# Mutating an antibody Fv against a DUF4936 family protein

The target was a DUF4936 family protein from unclassified Roseateles.

Target sequence: MIEIYVYYKVAPARVEALHAVLRAWPQVRLMRRDGELGELQTWMEVHTGPDAERTAAALDGLVGPFVEGSRQVERFLPVATPAP

Starting Fv, numbered sequentially along each chain: VH: QVQLQQSDAELVKPGASVKISCKASGYTFTDYRIHWAKQKPEQGLEWIGYIDPKNGNTKYNEKFKGKATLTADKSSSTAYMQLNSLTSEDSAVYFCKRDNPDHWGQGTTLTVSS VL: DIQMTQSPASLSVSVGETVTITCRASENIPPIVAWYQQKQGKSPQLLVYAASYLEDGVPSRFSGSGSGTQYSLKINSLQSEDFGSYYCQHSLGKPYTFGGGTRLEIK

In silico complex, binder last:
């Protein structure tokens, strides 16, 4: 199945508001880049399963007001892990 | 500092075309969408569309399809809006703006008269 | 398309008064509603995003609220610099629709 990875920058002042929006979407895994100490954090939405396309599209309009700049979208298909 | 500098006011004849520019400075141009809006005197704002300068993708208000064409030049950090087949209904102030955090250009006044 | 009906169209008020401007969406929407201030001859400036969040640098006398079809901007204790026009906008991307505006004038 397709997996969709959406990442963007978030200012600390908007983190709580963004969390509040995303709380309604528990099927979407949220991650942030490790080791960022500056004013902007890099956040990533991980969309998997049969609803990945639908949830990624739905969040596009809802998340935008809370993030810095544009949402970046990467689309991946699983590749089988080689046998040892 | 973030700045969006729009081209000067235009006076044009009906039926002509015009191209309004929006030059960005003080930030990475390709990281932000550029929106365009129309404001007629004594009236409200209308959203025209946006362009994503990174890839050239656009979205238009259906009302402005065929009227407006949005482009961007990465090398000059400039967004453009072309308006075609001008009529007096196109006389307005046109704004560009960066999406989030918001930053607006100063506006470009277009007057269409015979 | 979602229509935003803004009211009142104009208000004549004095410094120090409290005003409320409303915006009605033609259908229930997620609360992704912005409020802009525009002073005469100037570009619009964002005051409130996502219905209730204040943009950085905006005075706390401004506040936004609402859900569903009803959204409001409240200005407590008006200052002389608050006179101008105010617009709501929904930001759901189909399309981004502005309200008709509210002109706030000195009584």

All structures and binding effects described here came from computational prediction, not from laboratory measurement.

## 1. Light Ala50Phe

Light Ala50Phe was predicted to impair binding. This CDR-L2 alanine had packed against target Phe66, and the mutant could not be placed on the target with confidence. A phenyl ring probably needed more room than the methyl group had occupied.

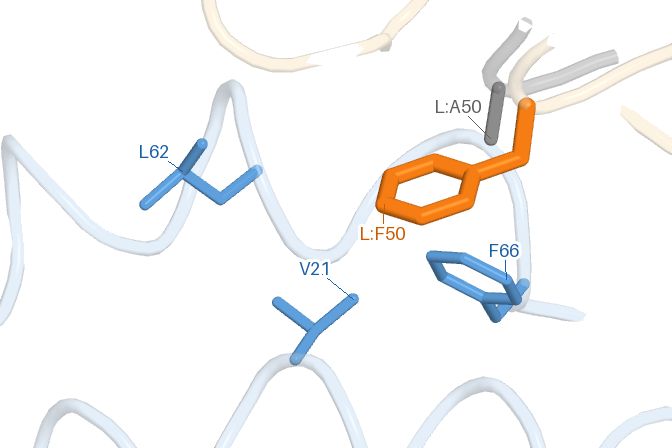
Light Ala50Phe is shown with target Val21, Leu62 and Phe66, with the old side chain in gray, the new one in orange and target residues in blue. Only one of the repeated predictions is pictured each time, with dashes for its possible hydrogen bonds; only those that persist from model to model count as bonds in the text.

## 2. Heavy Asn100Ser

Predicted affinity fell sharply with heavy Asn100Ser, in CDR-H3. The asparagine had hydrogen-bonded to the backbone of target Gly64, packed on Pro65 and made a backbone-to-backbone hydrogen bond with Gly69. No reliable complex emerged for serine, which is polar but may have been too short to reach the target backbone.

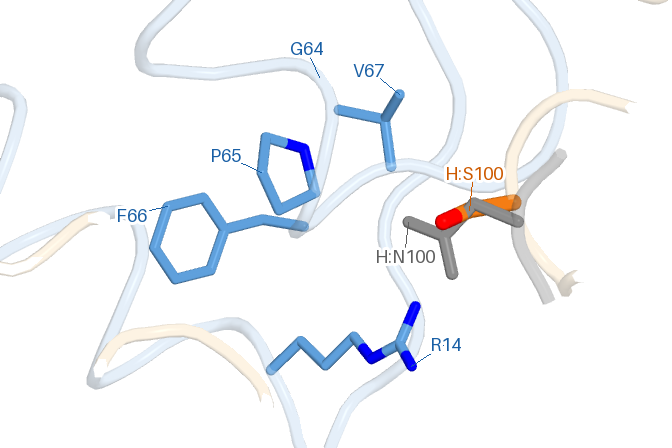
Heavy Asn100Ser is shown beside target Arg14 and Gly64 through Val67.

## 3. Heavy Asn100Phe

Heavy Asn100Phe gave a poorer predicted binder, again with an uncertain placement. Phenylalanine had ample length, but its side chain could not replace the hydrogen bond to target Gly64. Added bulk alone did not appear to help.

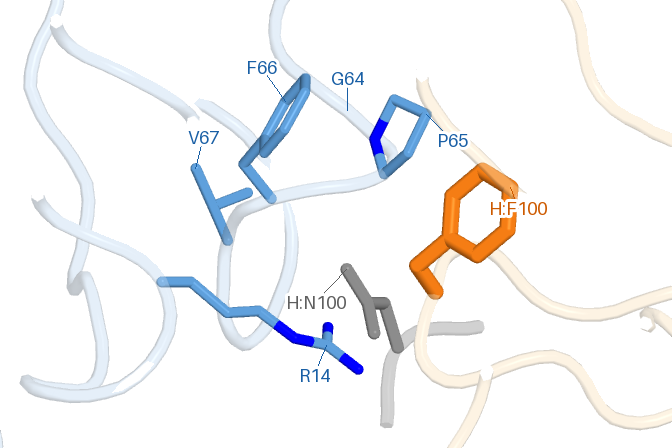
Heavy Asn100Phe appears with target Arg14, Gly64, Pro65, Phe66 and Val67.

## 4. Light Tyr53His

Light Tyr53His left predicted affinity essentially unchanged. Both rings packed against target Ala17 and Phe66, suggesting that this CDR-L2 position could do without the tyrosine hydroxyl. The starting sequence remained the best design so far.

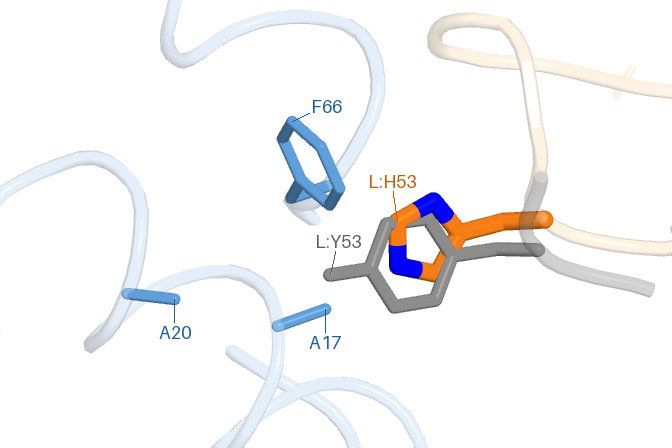
Light Tyr53His is drawn with target Ala17, Ala20 and Phe66.

## 5. Light Tyr49Arg

The light Tyr49Arg design was predicted to bind more weakly. This framework tyrosine had hydrogen-bonded to target Arg14 and packed against both Arg14 and Phe66. The mutant's pose was unresolved, but exchanging an aromatic ring for a positive charge next to a target arginine was a plausible cause.

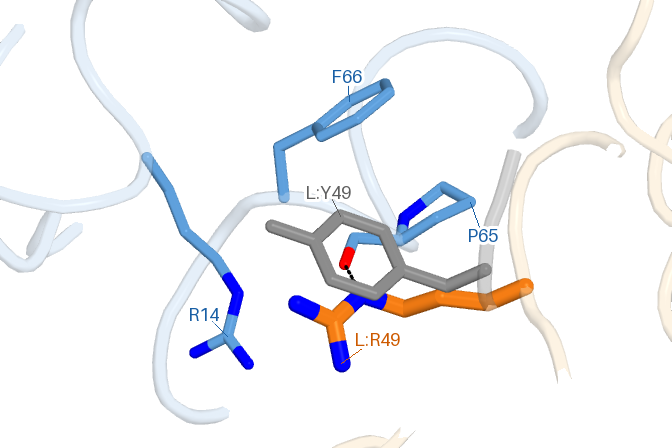
Light Tyr49Arg is shown near target Arg14, Pro65 and Phe66.

## 6. Heavy Asn100Arg

Heavy Asn100Arg was about as good a predicted binder as the best design so far, and was not kept. Arginine hydrogen-bonded to the backbone of target Pro65 in place of the asparagine's contacts, but brought a like charge close to target Arg14. Heavy Tyr32 also lost its hydrogen bond and packing with target Glu68, and light Glu55 lost its salt bridge with Arg14.

A polar side chain long enough to reach the target backbone may explain why arginine held up where serine and phenylalanine had not.

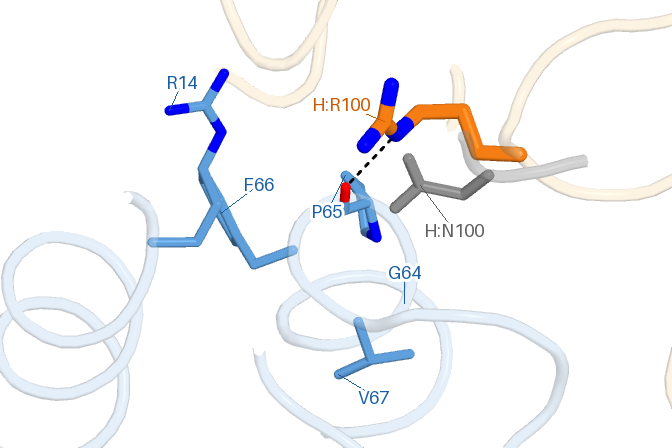
Heavy Asn100Arg is shown with target Arg14 and Gly64 through Val67.

## 7. Light Tyr49Leu

Light Tyr49Leu was predicted to impair binding severely, and no dependable pose was found. Leucine offered neither a hydroxyl for target Arg14 nor a flat ring to lay against Arg14 and Phe66. Together with the arginine result, this suggested a need for tyrosine's combination of aromatic surface and uncharged polarity.

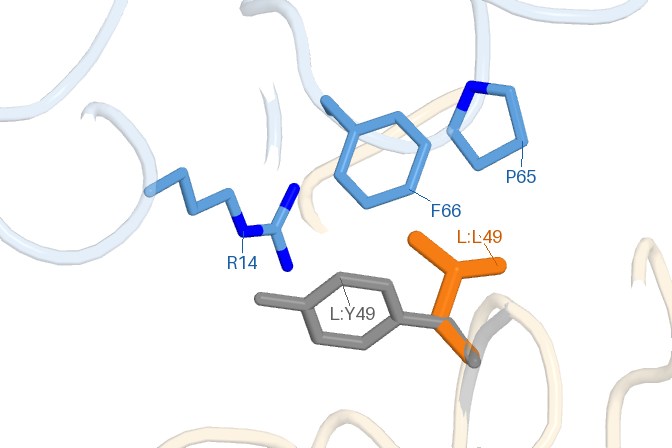
Light Tyr49Leu, laid onto the earlier design's pose, is shown with target Arg14, Pro65 and Phe66.

## 8. Heavy Asp31Ser

Predicted affinity held steady with heavy Asp31Ser, and the aspartate was retained. In both designs this CDR-H1 residue hydrogen-bonded to target Ser70 through its own backbone, which probably explained why the side chain mattered little.

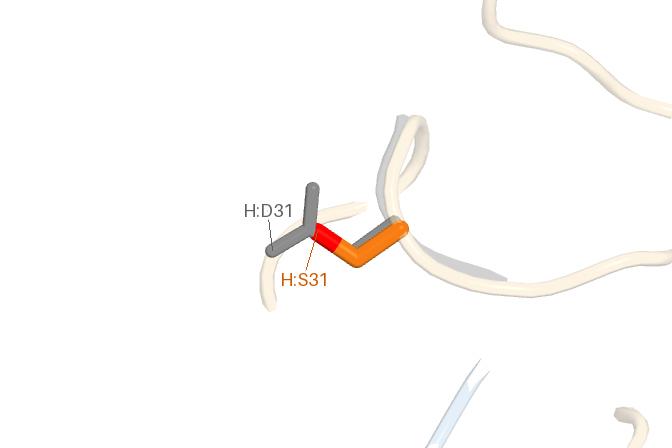
Heavy Asp31Ser is shown with no target residue close enough to be drawn.

## 9. Light Ile32Trp

Light Ile32Trp produced a much poorer predicted binder. The CDR-L1 isoleucine had packed against Leu62 and Pro65 in a target helix, whereas the mutant had no well-defined binding position. Tryptophan's rigid double ring was probably too large for this nonpolar contact.

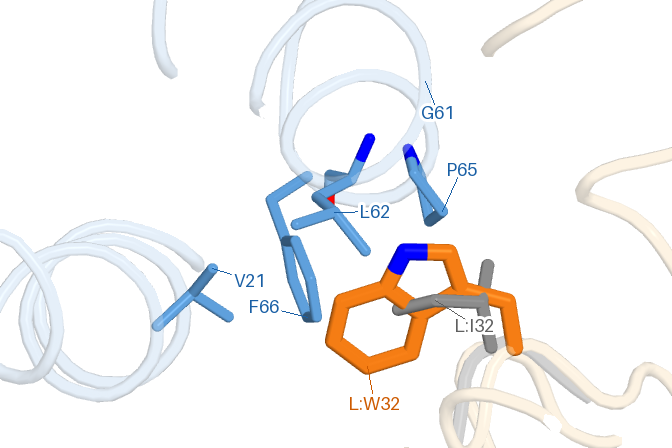
Light Ile32Trp is drawn among target Val21, Gly61, Leu62, Pro65 and Phe66.

## 10. Heavy Pro101Phe

Heavy Pro101Phe was predicted to improve binding and became the best design so far. The CDR-H3 proline had packed on target Glu68; phenylalanine instead packed on Arg14, Pro65 and Phe66. An aromatic ring suits such neighbors because it can lie against an arginine side chain as well as other rings.

The pose also shifted. Heavy Asp31 gained packing on target Gly69 but lost one of its hydrogen bonds to Ser70, and heavy Tyr32 gained a hydrogen bond to the Gly69 backbone. Heavy Lys54 switched its hydrogen bond from target Gln72 to Ser70, while heavy Asn100 lost its bond to Gly64. The gain may therefore have reflected both the ring and the new fit.

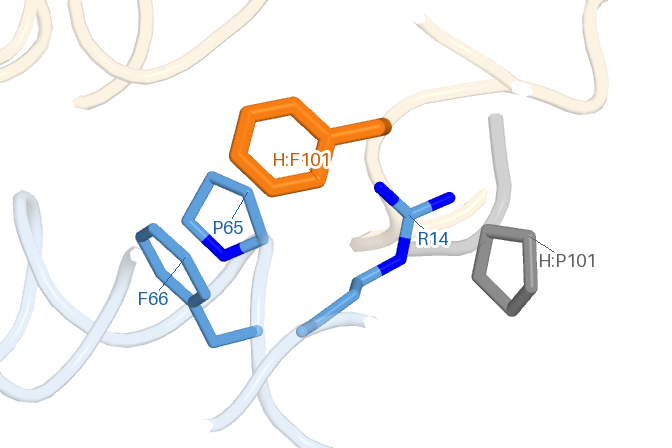
Heavy Pro101Phe is shown with target Arg14, Pro65 and Phe66, with the old binder laid onto the new pose.

## 11. Heavy Asp99Glu

Adding heavy Asp99Glu to the Phe101 design made predicted affinity fall steeply. The CDR-H3 aspartate had packed against target Gly64, and the mutant could not be positioned reliably. Because the charge was conserved, the extra methylene was the likely problem, either crowding the target helix or disturbing the antibody loop.

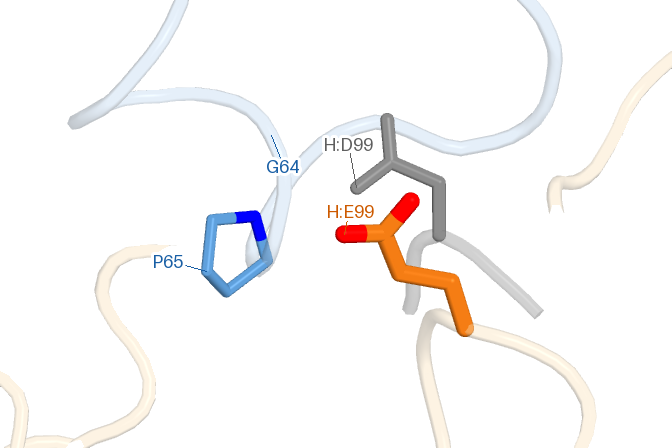
Heavy Asp99Glu appears beside target Gly64 and Pro65.

## 12. Light Glu55Asp

With light Glu55Asp, the antibody was predicted to bind more weakly than the best design so far. The shorter CDR-L2 side chain kept the salt bridge with target Arg14, and heavy Asn100 even gained a hydrogen bond to that arginine. These contacts did not explain the decline.

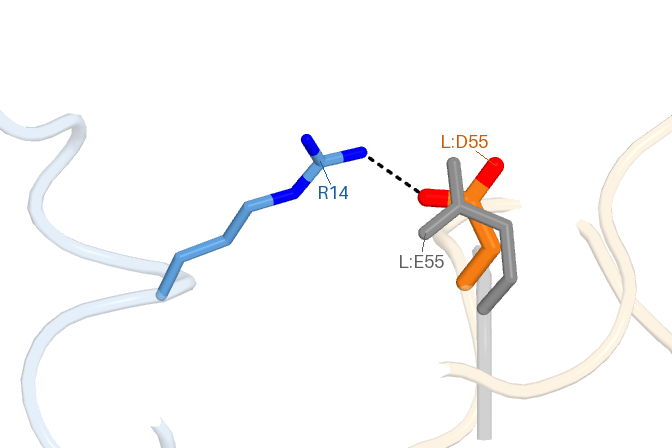
Light Glu55Asp is shown with target Arg14.

## 13. Heavy Asn100Val

Predicted affinity fell with heavy Asn100Val, and the pose became uncertain. In the Phe101 design, the asparagine only grazed target Pro65, Val67 and Glu68, so lost contacts were a weak explanation. The result nevertheless fitted the earlier preference for a polar side chain with sufficient reach, and the branched valine may also have altered the shape of CDR-H3.

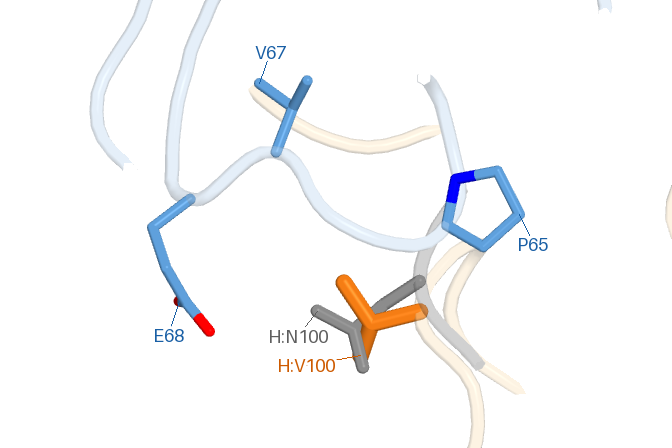
Heavy Asn100Val is drawn with target Pro65, Val67 and Glu68.

## 14. Heavy Phe101His

Heavy Phe101His was predicted to bind far more weakly than the best design so far. Phenylalanine had packed against target Arg14, Pro65 and Phe66, but histidine yielded no trustworthy complex. This patch seemed to favor a large nonpolar ring over either the polar imidazole or the original proline.

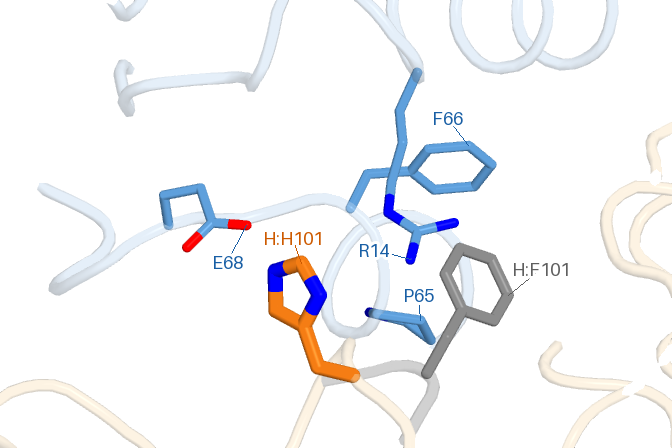
Heavy Phe101His, laid onto the earlier design's pose, is shown with target Arg14, Pro65, Phe66 and Glu68.

## 15. Heavy Arg33Ala

Heavy Arg33Ala caused a large fall in predicted affinity and left the pose in doubt. In the Phe101 design, this CDR-H1 arginine formed a salt bridge with target Asp60 while lying near the like charge of Arg71. Alanine could supply neither interaction, so the attraction had apparently been worth more than the repulsion cost.

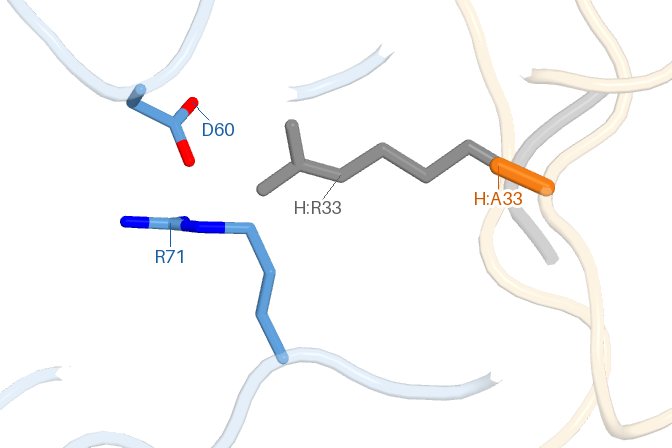
Heavy Arg33Ala, laid onto the earlier design's pose, is shown with target Asp60 and Arg71.

## 16. Light Pro30Phe

The light Pro30Phe design was a far poorer predicted binder, with no clear placement on the target. In the shifted pose, this CDR-L1 proline had rested on target Ala24 and Trp25, at the end of a helix. Phenylalanine may have crowded that spot or removed a backbone constraint that shaped the loop.

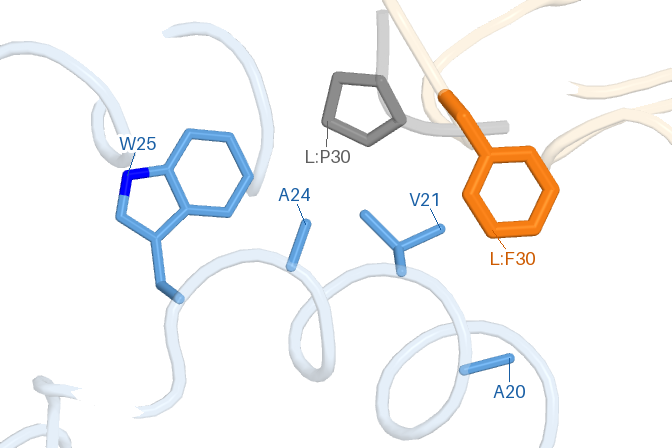
Light Pro30Phe, laid onto the earlier design's pose, is shown with target Ala20, Val21, Ala24 and Trp25.

## 17. Light Pro31Ile

Light Pro31Ile was predicted to improve binding greatly and was kept. This CDR-L1 proline had made only glancing contact with target Val21, whereas isoleucine packed against both Ala20 and Val21. Its branched aliphatic side chain probably covered a nonpolar helix face that proline had left underused.

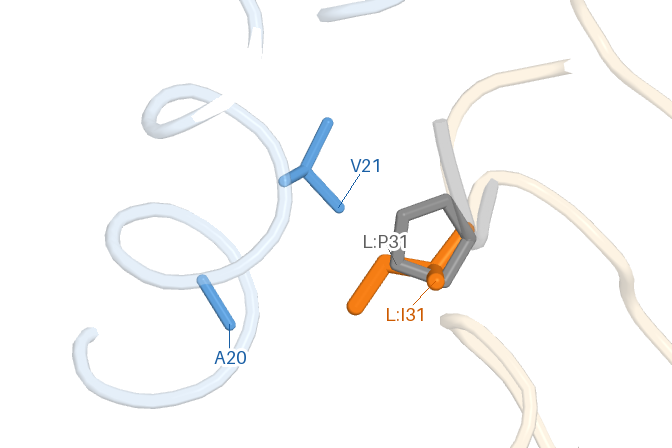
Light Pro31Ile is shown beside target Ala20 and Val21.

## The final design and what the target favored

The best design overall combined heavy Pro101Phe/light Pro31Ile. It was predicted to bind far more tightly than the starting antibody, although its interface was modelled with only moderate confidence.

Final sequence: VH: QVQLQQSDAELVKPGASVKISCKASGYTFTDYRIHWAKQKPEQGLEWIGYIDPKNGNTKYNEKFKGKATLTADKSSSTAYMQLNSLTSEDSAVYFCKRDNFDHWGQGTTLTVSS VL: DIQMTQSPASLSVSVGETVTITCRASENIPIIVAWYQQKQGKSPQLLVYAASYLEDGVPSRFSGSGSGTQYSLKINSLQSEDFGSYYCQHSLGKPYTFGGGTRLEIK

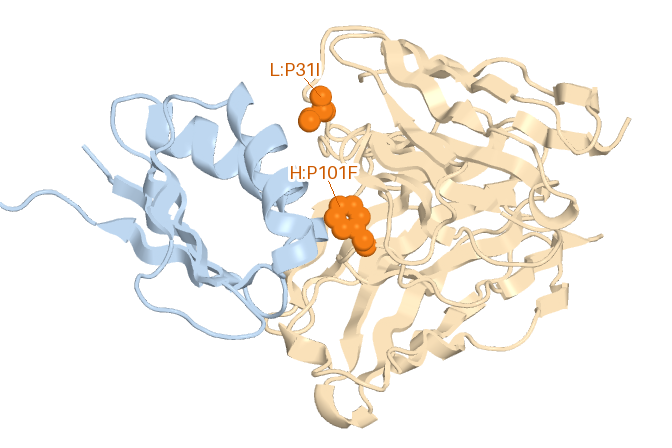
The whole final complex is shown with the target in pale blue, the binder in pale orange and side chains that differ from the start as orange spheres.

The predictions favored nonpolar packing matched in size to the target's helices. Heavy Phe101 covered target Arg14, Pro65 and Phe66, with light Tyr49 alongside on Arg14, Ala17 and Phe66. In CDR-L1, compact side chains served best: Pro30 on target Ala24 and Trp25, Ile31 on Ala20 and Val21, and Ile32 on Val21 and Leu62. Light position 50 preferred alanine to phenylalanine.

Among the polar residues, the predictions favored heavy Arg33 opposite target Asp60, light Glu55 opposite Arg14, and the short heavy Asp99 against Gly64. Heavy position 100 appeared to need a polar side chain longer than serine; its asparagine finally hydrogen-bonded to the backbone of target Pro65 and Val67. Heavy position 31 and light position 53 each tolerated the substitution tried in the starting design.

The changes to avoid, according to the predictions, were large rings at light positions 30, 32 and 50, loss of the aromatic ring at light 49, histidine at heavy 101, short or nonpolar residues at heavy 100, and removal of heavy Arg33. Even exchanging aspartate and glutamate at heavy 99 or light 55 lowered predicted affinity, so length appeared to matter as well as charge.